Sequence variants of a nanobody against an MSMEG_0570 family protein

The target is a bacterial MSMEG_0570 family nitrogen starvation response protein.

Target sequence: MPEIYFHVRWPDGVTQRCYSPSTVVEDYLVAGREYELTDFVERSRTALGIAGERVKEKFGFYCTGASDQLAQIERTAVVYAAADGAKVTVESLVNADGSRR

Starting nanobody, numbered sequentially along the chain: EVQLVESGGGLVQPGGSLRLSCAASGFDSLYHNYIHWVRRAPGKGEELVARIDLYDGSTYYADSVKGRFTISADISKNTAYLQMNSLRVEDTAVYYCARLSILHIPGEPDRWEVHWGQGTLVTVSS

Co-folded model of the target and the binder:
Amino acid sequence: MPEIYFHVRWPDGVTQRCYSPSTVVEDYLVAGREYELTDFVERSRTALGIAGERVKEKFGFYCTGASDQLAQIERTAVVYAAADGAKVTVESLVNADGSRR
Amino acid sequence: EVQLVESGGGLVQPGGSLRLSCAASGFDSLYHNYIHWVRRAPGKGEELVARIDLYDGSTYYADSVKGRFTISADISKNTAYLQMNSLRVEDTAVYYCARLSILHIPGEPDRWEVHWGQGTLVTVSS
């Protein structure tokens, strides 16, 4: 399965290179788009949940990469929770070789 | 083995000042570290107050505290400080420090860790 990375800017400018084991994340997150914090977390939960299930269905065991990434996003979101108008920007989606999608 | 210890909370009158400290230990120097101050007022959710990048000293402030609060760090002690001036009743909250640590591993996703202190209570009251 082709893995993909999504680069995220948190509300205070801190950036994170996030992992997905499946390109399904492209169905939920759009490069260059800004999301409300809670919307970003819900989209990420949905996309990484689907990505994890696809790995499980194809290989017969669960890859922890998707769940570890989601846990990191959820823990980080608590740091930024409830700042008035908190927004997260998806800066890019890239292939493992660094090329843009 | 990561430990964060907040101190400096207390009772203060409106218009007064307090200085909070967040001493962090047990981290690897290969990590890029940030210290965030987050507060929780009674009956409310968390609010990000301020953040400092321990590597380059850059800062962030919530609009609600700009001009009144100053975050700083003593990098040699891995300690961040929050100087709170012109305190208001609405600043009453438990203040937590949170350390966000990022390890960049070539060819791998960034590893992010978040560690929280126990909190220190700030009460602003007449």

All structures and binding effects described here are computed predictions rather than measurements.

Mutant 1 combines R51E in CDR2 with D110L in CDR3. Binder Arg51 forms a salt bridge with target Asp12 and a hydrogen bond to its backbone, while binder Asp110 bonds to the backbone of target Arg17. The pair is expected to reduce affinity. No reliable binding mode emerges. Charge repulsion from Asp12 and the loss of a polar group at position 110 are both plausible causes.

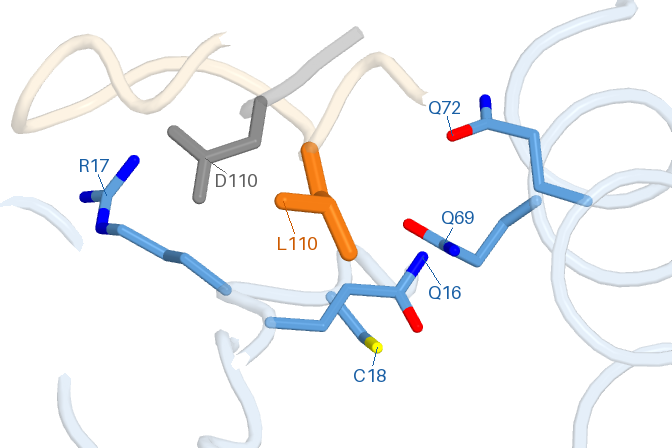
D110L is overlaid on the parent pose beside target Gln16, Arg17, Cys18, Gln69 and Gln72, with the old side chain gray, the new one orange and target residues blue. In every panel, a dashed line is a polar contact in that particular model; the text goes by what most predictions agree on, which may be fewer bonds.

Mutant 2 carries Y34G in CDR1, where the tyrosine rests against target Val14. The result is a predicted loss of affinity, with an uncertain pose. Glycine has no side chain to cover the valine, and it may also loosen the loop.

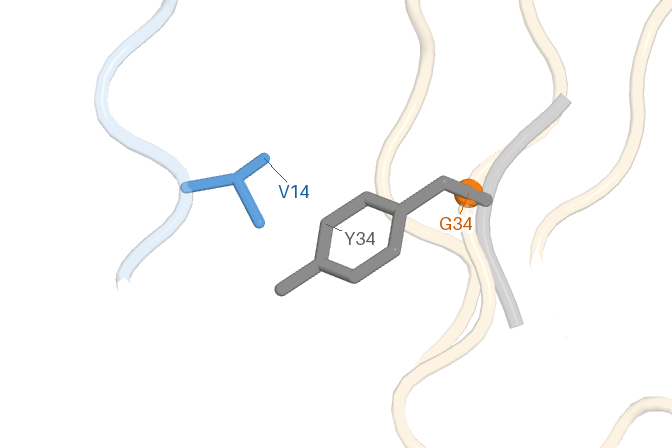
Y34G is overlaid on the parent pose beside target Val14.

In mutant 3, A98M lengthens a residue at the base of CDR3 that only grazes target Val79. This replacement is expected to reduce affinity. The complex cannot be modelled with confidence, but methionine may need more room than this position offers.

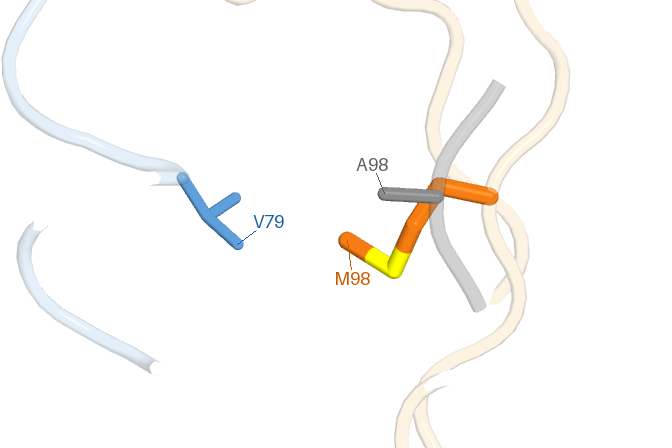
A98M is shown with target Val79.

Mutant 4 introduces W112D in CDR3. The tryptophan lies against target Trp10, Val14, Thr15, Gln16, Gln72 and Thr76, and its backbone bonds to Gln72. A loss of affinity is predicted, and no dependable pose results. A small, charged aspartate is probably a poor substitute for a ring that spans strand and helix residues of the target.

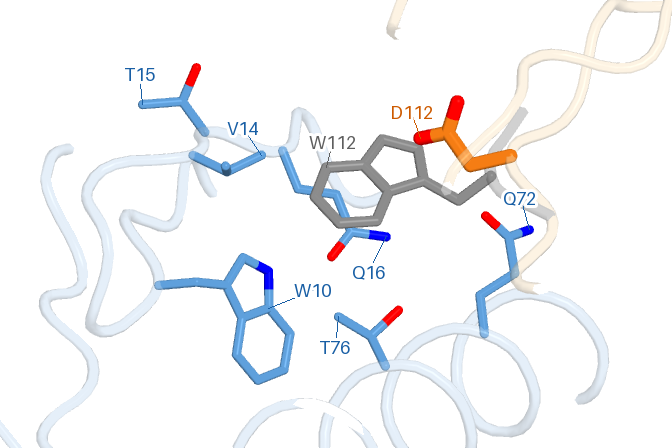
W112D is overlaid on the parent pose among target Trp10, Val14, Thr15, Gln16, Gln72 and Thr76.

Mutant 5 combines R51K, L100Y and P109A. Binder Arg51 pairs with target Asp12; in CDR3, Leu100 lightly contacts target Val14, Thr76 and Tyr80, and Pro109 sits against target Tyr5 and Tyr19. Together the replacements are expected to reduce affinity. The new contacts are uncertain, so the effects of a different basic group, added bulk and a smaller nonpolar surface cannot be separated.

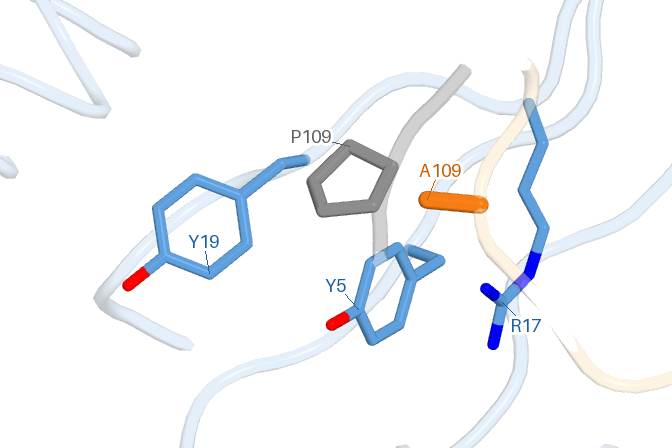
P109A is shown with target Tyr5, Arg17 and Tyr19.

Mutant 6 carries P109I and W112I, changing the proline beside target Tyr5 and Tyr19 and the tryptophan between the target's strand and helix. The pair is expected to enhance affinity, and this mutant becomes the parent sequence. Binder Ile109 keeps both tyrosine contacts. Binder Ile112 retains only the packing against target Gln16 and the backbone bond to Gln72, and binder Val114 loses contact with target Arg75. Since position 112 now touches less, Ile109 may be the favorable change, though this mutant does not isolate it.

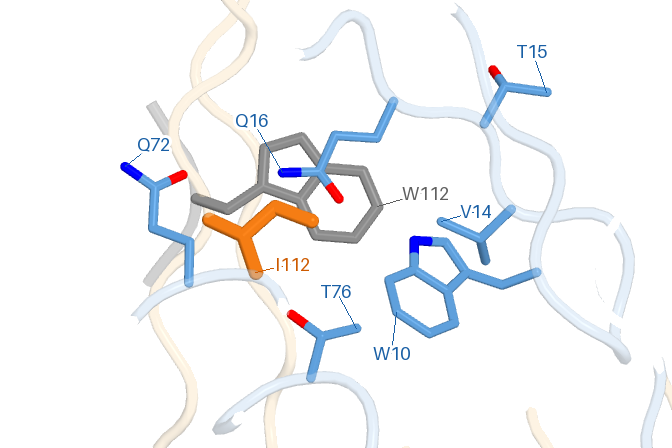
W112I is shown among target Trp10, Val14, Thr15, Gln16, Gln72 and Thr76.

Mutant 7 brings together R51K, L100E and D110E. In the parent sequence, Arg51 engages target Asp12, Leu100 brushes target Thr76 and Tyr80, and Asp110 lies against target Gln16 and Arg17, bonding to the latter's backbone. The predicted loss of affinity is large, and the binding mode is unresolved. Two of the replacements preserve charge but alter hydrogen-bond geometry, and the other puts a charge in place of a hydrophobic group; any could contribute.

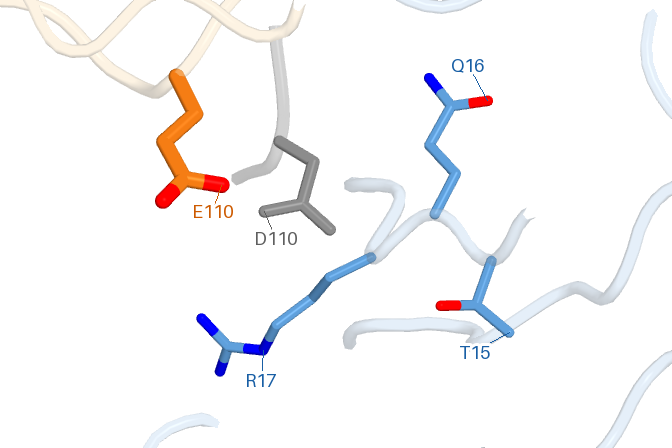
D110E is overlaid on the parent pose beside target Thr15, Gln16 and Arg17.

In mutant 8, E108G removes the side chain of a CDR3 residue whose backbone bonds to target Arg17. A gain in affinity is predicted, and Gly108 enters the parent sequence. The same bond persists, so the contacts do not explain the gain. Glycine may let the loop adopt its bound shape with less strain.

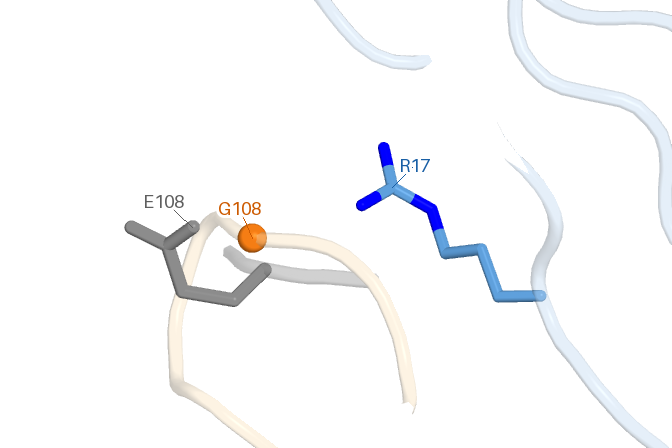
E108G is shown with target Arg17.

Mutant 9 carries D110T. The binder aspartate rests against target Arg17 and bonds to that residue's backbone through both its own backbone and its side chain. The replacement is expected to reduce affinity sharply. No reliable pose remains, suggesting that a branched, neutral side chain with a hydroxyl cannot stand in for the carboxylate.

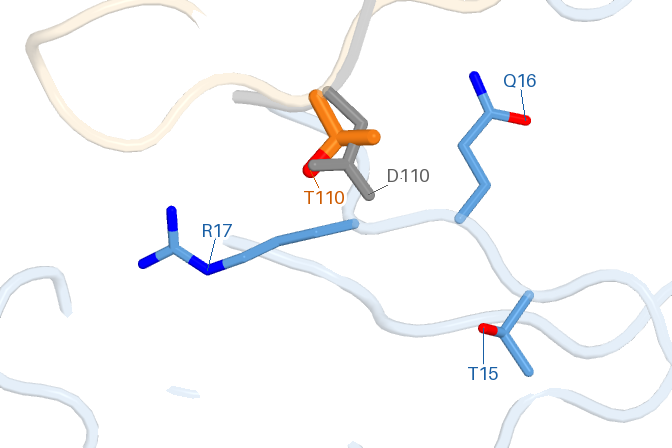
D110T is shown with target Thr15, Gln16 and Arg17.

Mutant 10 introduces G107D at a CDR3 position in marginal contact with target Arg17. The outcome is a predicted loss of affinity. Binder Asp107 makes no persistent target contact, despite having a charge complementary to arginine. The cost may instead lie in restricting the loop's backbone.

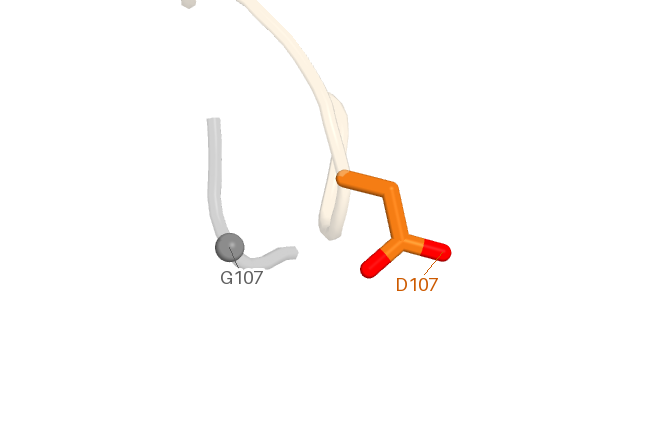
G107D is shown with the parent binder overlaid on the new pose and no target residue close enough to draw.

In mutant 11, R51Y places an aromatic ring at the binder position that pairs with target Asp12. A large loss of affinity is predicted, with no well-defined complex. Tyrosine can donate a hydrogen bond but cannot form the salt bridge, which probably helps anchor CDR2 to this target loop.

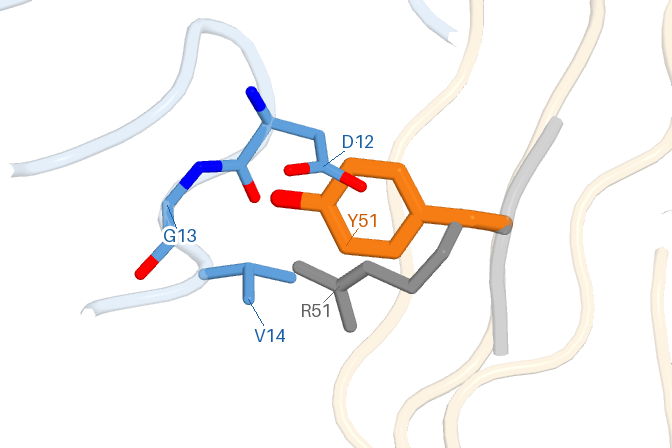
R51Y is overlaid on the parent pose beside target Asp12, Gly13 and Val14.

Mutant 12 carries D110Q, exchanging the aspartate bonded to the backbone of target Arg17 for an amide. This is expected to reduce affinity greatly. The pose is uncertain, but glutamine is longer and uncharged, so the ability to form hydrogen bonds appears insufficient by itself.

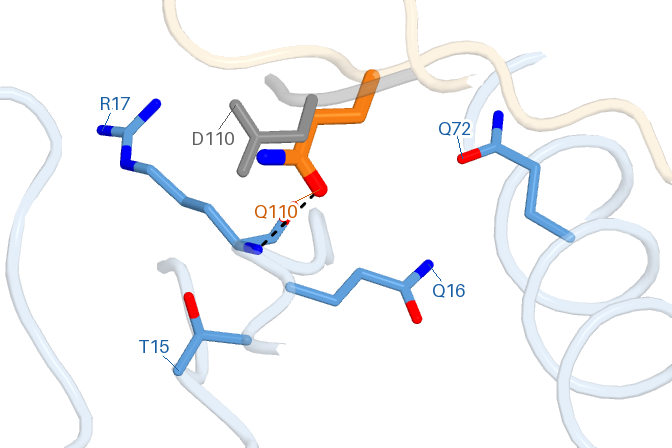
D110Q is shown with target Thr15, Gln16, Arg17 and Gln72.

Mutant 13 combines R51Y, I109Q and I112N. Binder Arg51 contacts target Asp12, Ile109 meets target Tyr5 and Tyr19, and Ile112 meets target Gln16 and Gln72. The combination gives a large predicted loss of affinity and no trustworthy pose. Because R51Y alone has a similar outcome, the effect of making the two isoleucine positions polar is unknown.

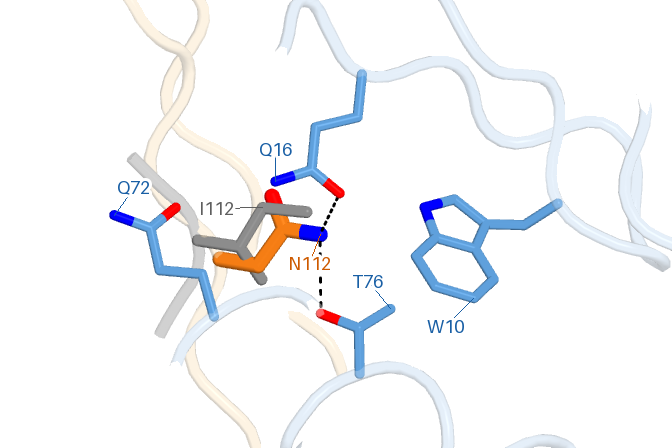
I112N is shown with target Trp10, Gln16, Gln72 and Thr76.

In mutant 14, D110A trims the aspartate beside target Arg17 to a methyl group. Predicted affinity falls steeply, and the binder has no settled placement. Alanine could still form bonds through its backbone, so the result points to the aspartate side chain as the important feature.

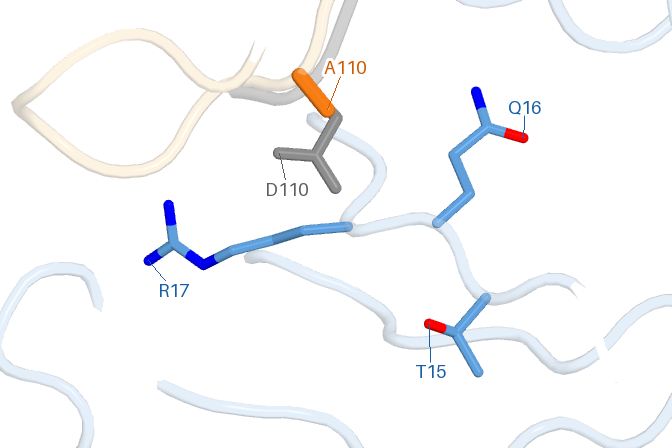
D110A is shown with target Thr15, Gln16 and Arg17.

Mutant 15 carries H104Y, G108E and I112W, all in CDR3. Binder His104 has no lasting target contact, Gly108 bonds through its backbone to target Arg17, and Ile112 contacts target Gln16 and Gln72. The set is expected to enhance affinity, and all three replacements pass into the parent sequence.

Binder Trp112 again covers target Trp10, Val14, Thr15, Gln16, Gln72 and Thr76, with its backbone now bonded to Arg75. Binder Ile109 exchanges target Tyr5 for Gly65. Binder Asp110 trades its bonds to the backbone of target Arg17 for a salt bridge with that residue, and its own backbone bonds to target Gln72. Binder Glu108 keeps the bond to Arg17, while Tyr104 makes no stable contact. The broader tryptophan packing is a plausible source of the gain, but an indirect effect of Tyr104 cannot be excluded.

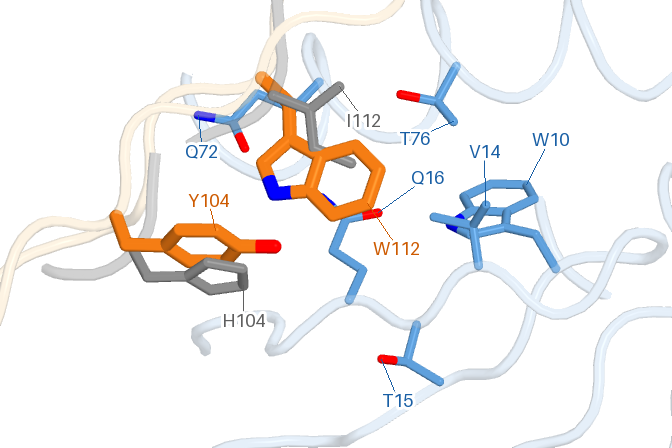
I112W and H104Y are shown with target Trp10, Val14, Thr15, Gln16, Gln72 and Thr76.

Mutant 16 introduces I109P where the isoleucine lies against target Tyr19 and Gly65. The predicted loss of affinity is large. Proline contacts target Tyr5 and Tyr19, and binder Asp110 returns to the backbone of target Arg17, giving up its salt bridge and its bond to target Gln72. Binder Trp112 regains a backbone bond to Gln72. Proline's constrained backbone probably prevents the loop arrangement that isoleucine allows, which supports a favorable role for Ile109 in mutant 6.

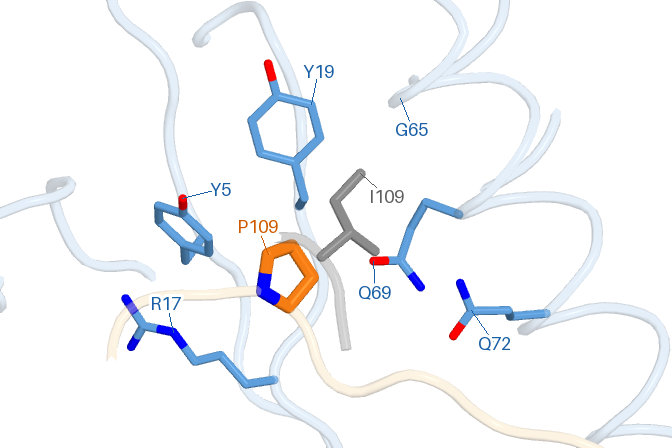
I109P is shown with target Tyr5, Arg17, Tyr19, Gly65, Gln69 and Gln72.

In mutant 17, R111V alters a CDR3 residue that only skims target Gln72. Predicted affinity is essentially unchanged, and the parent sequence keeps Arg111. Valine touches Gln72 just as lightly. Binder Arg51 gains contact with target Val14, while binder Trp112 gains a hydrogen bond to target Thr76 and loses contact with Trp10. The side chain at position 111 appears to contribute little.

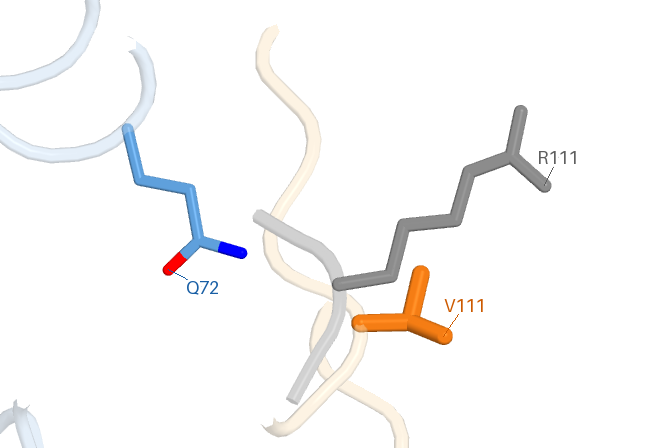
R111V is shown with target Gln72.

Mutant 18 applies E108G to the current parent sequence, in which the glutamate's backbone bonds to target Arg17. The replacement is expected to enhance affinity and is retained. The Gly108 backbone bonds to both target Tyr5 and Arg17, while binder Trp112 loses contact with target Trp10. The added bond may help, but mutant 8 shows a predicted gain without it, so backbone freedom is the explanation that better fits both cases.

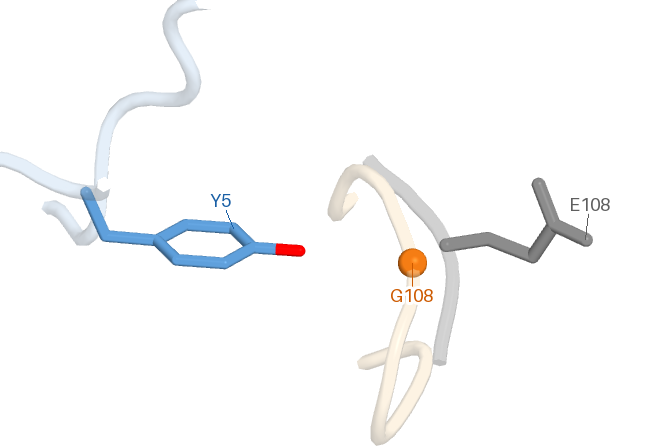
E108G is shown with target Tyr5.

Mutant 18 is the best design overall. It differs from the starting nanobody by H104Y, E108G and P109I, and its predicted gain in affinity over that sequence is large, with a confidently modelled interface.

Final sequence: EVQLVESGGGLVQPGGSLRLSCAASGFDSLYHNYIHWVRRAPGKGEELVARIDLYDGSTYYADSVKGRFTISADISKNTAYLQMNSLRVEDTAVYYCARLSILYIPGGIDRWEVHWGQGTLVTVSS

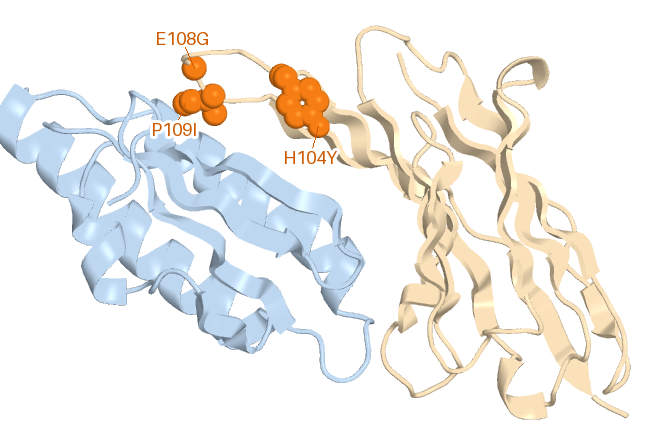
The final complex is shown with the target pale blue, the binder pale orange and the side chains that differ from the start as orange spheres.

Against this target, the predictions favor a binder with two charged anchors: Arg51 facing target Asp12, and Asp110 facing target Arg17. Every mutant that changes either has a predicted loss, although the charge-preserving lysine and glutamate appear only alongside other replacements. In CDR3 they also favor flexible glycines at positions 107 and 108, and isoleucine rather than proline at 109, against target Tyr19 and Gly65. Position 112 appears to need a hydrophobic side chain, with tryptophan giving the broadest coverage of the target's strand and helix. Position 111 tolerates valine, and the separate value of Tyr104 is unresolved.

The rest of the modelled interface is largely aromatic or nonpolar. Binder Tyr34 covers target Val14, while binder His36, Leu48 and Tyr60 gather around target Asp12, with the first two also reaching Tyr80. Binder Val114 and Trp116 lie along the target helix at Arg75, Val78 and Val79. Of these binder positions, only 34 is varied here. The predictions argue against removing its ring, placing methionine at 98, introducing aspartate at 107 or 112, or replacing either charged anchor.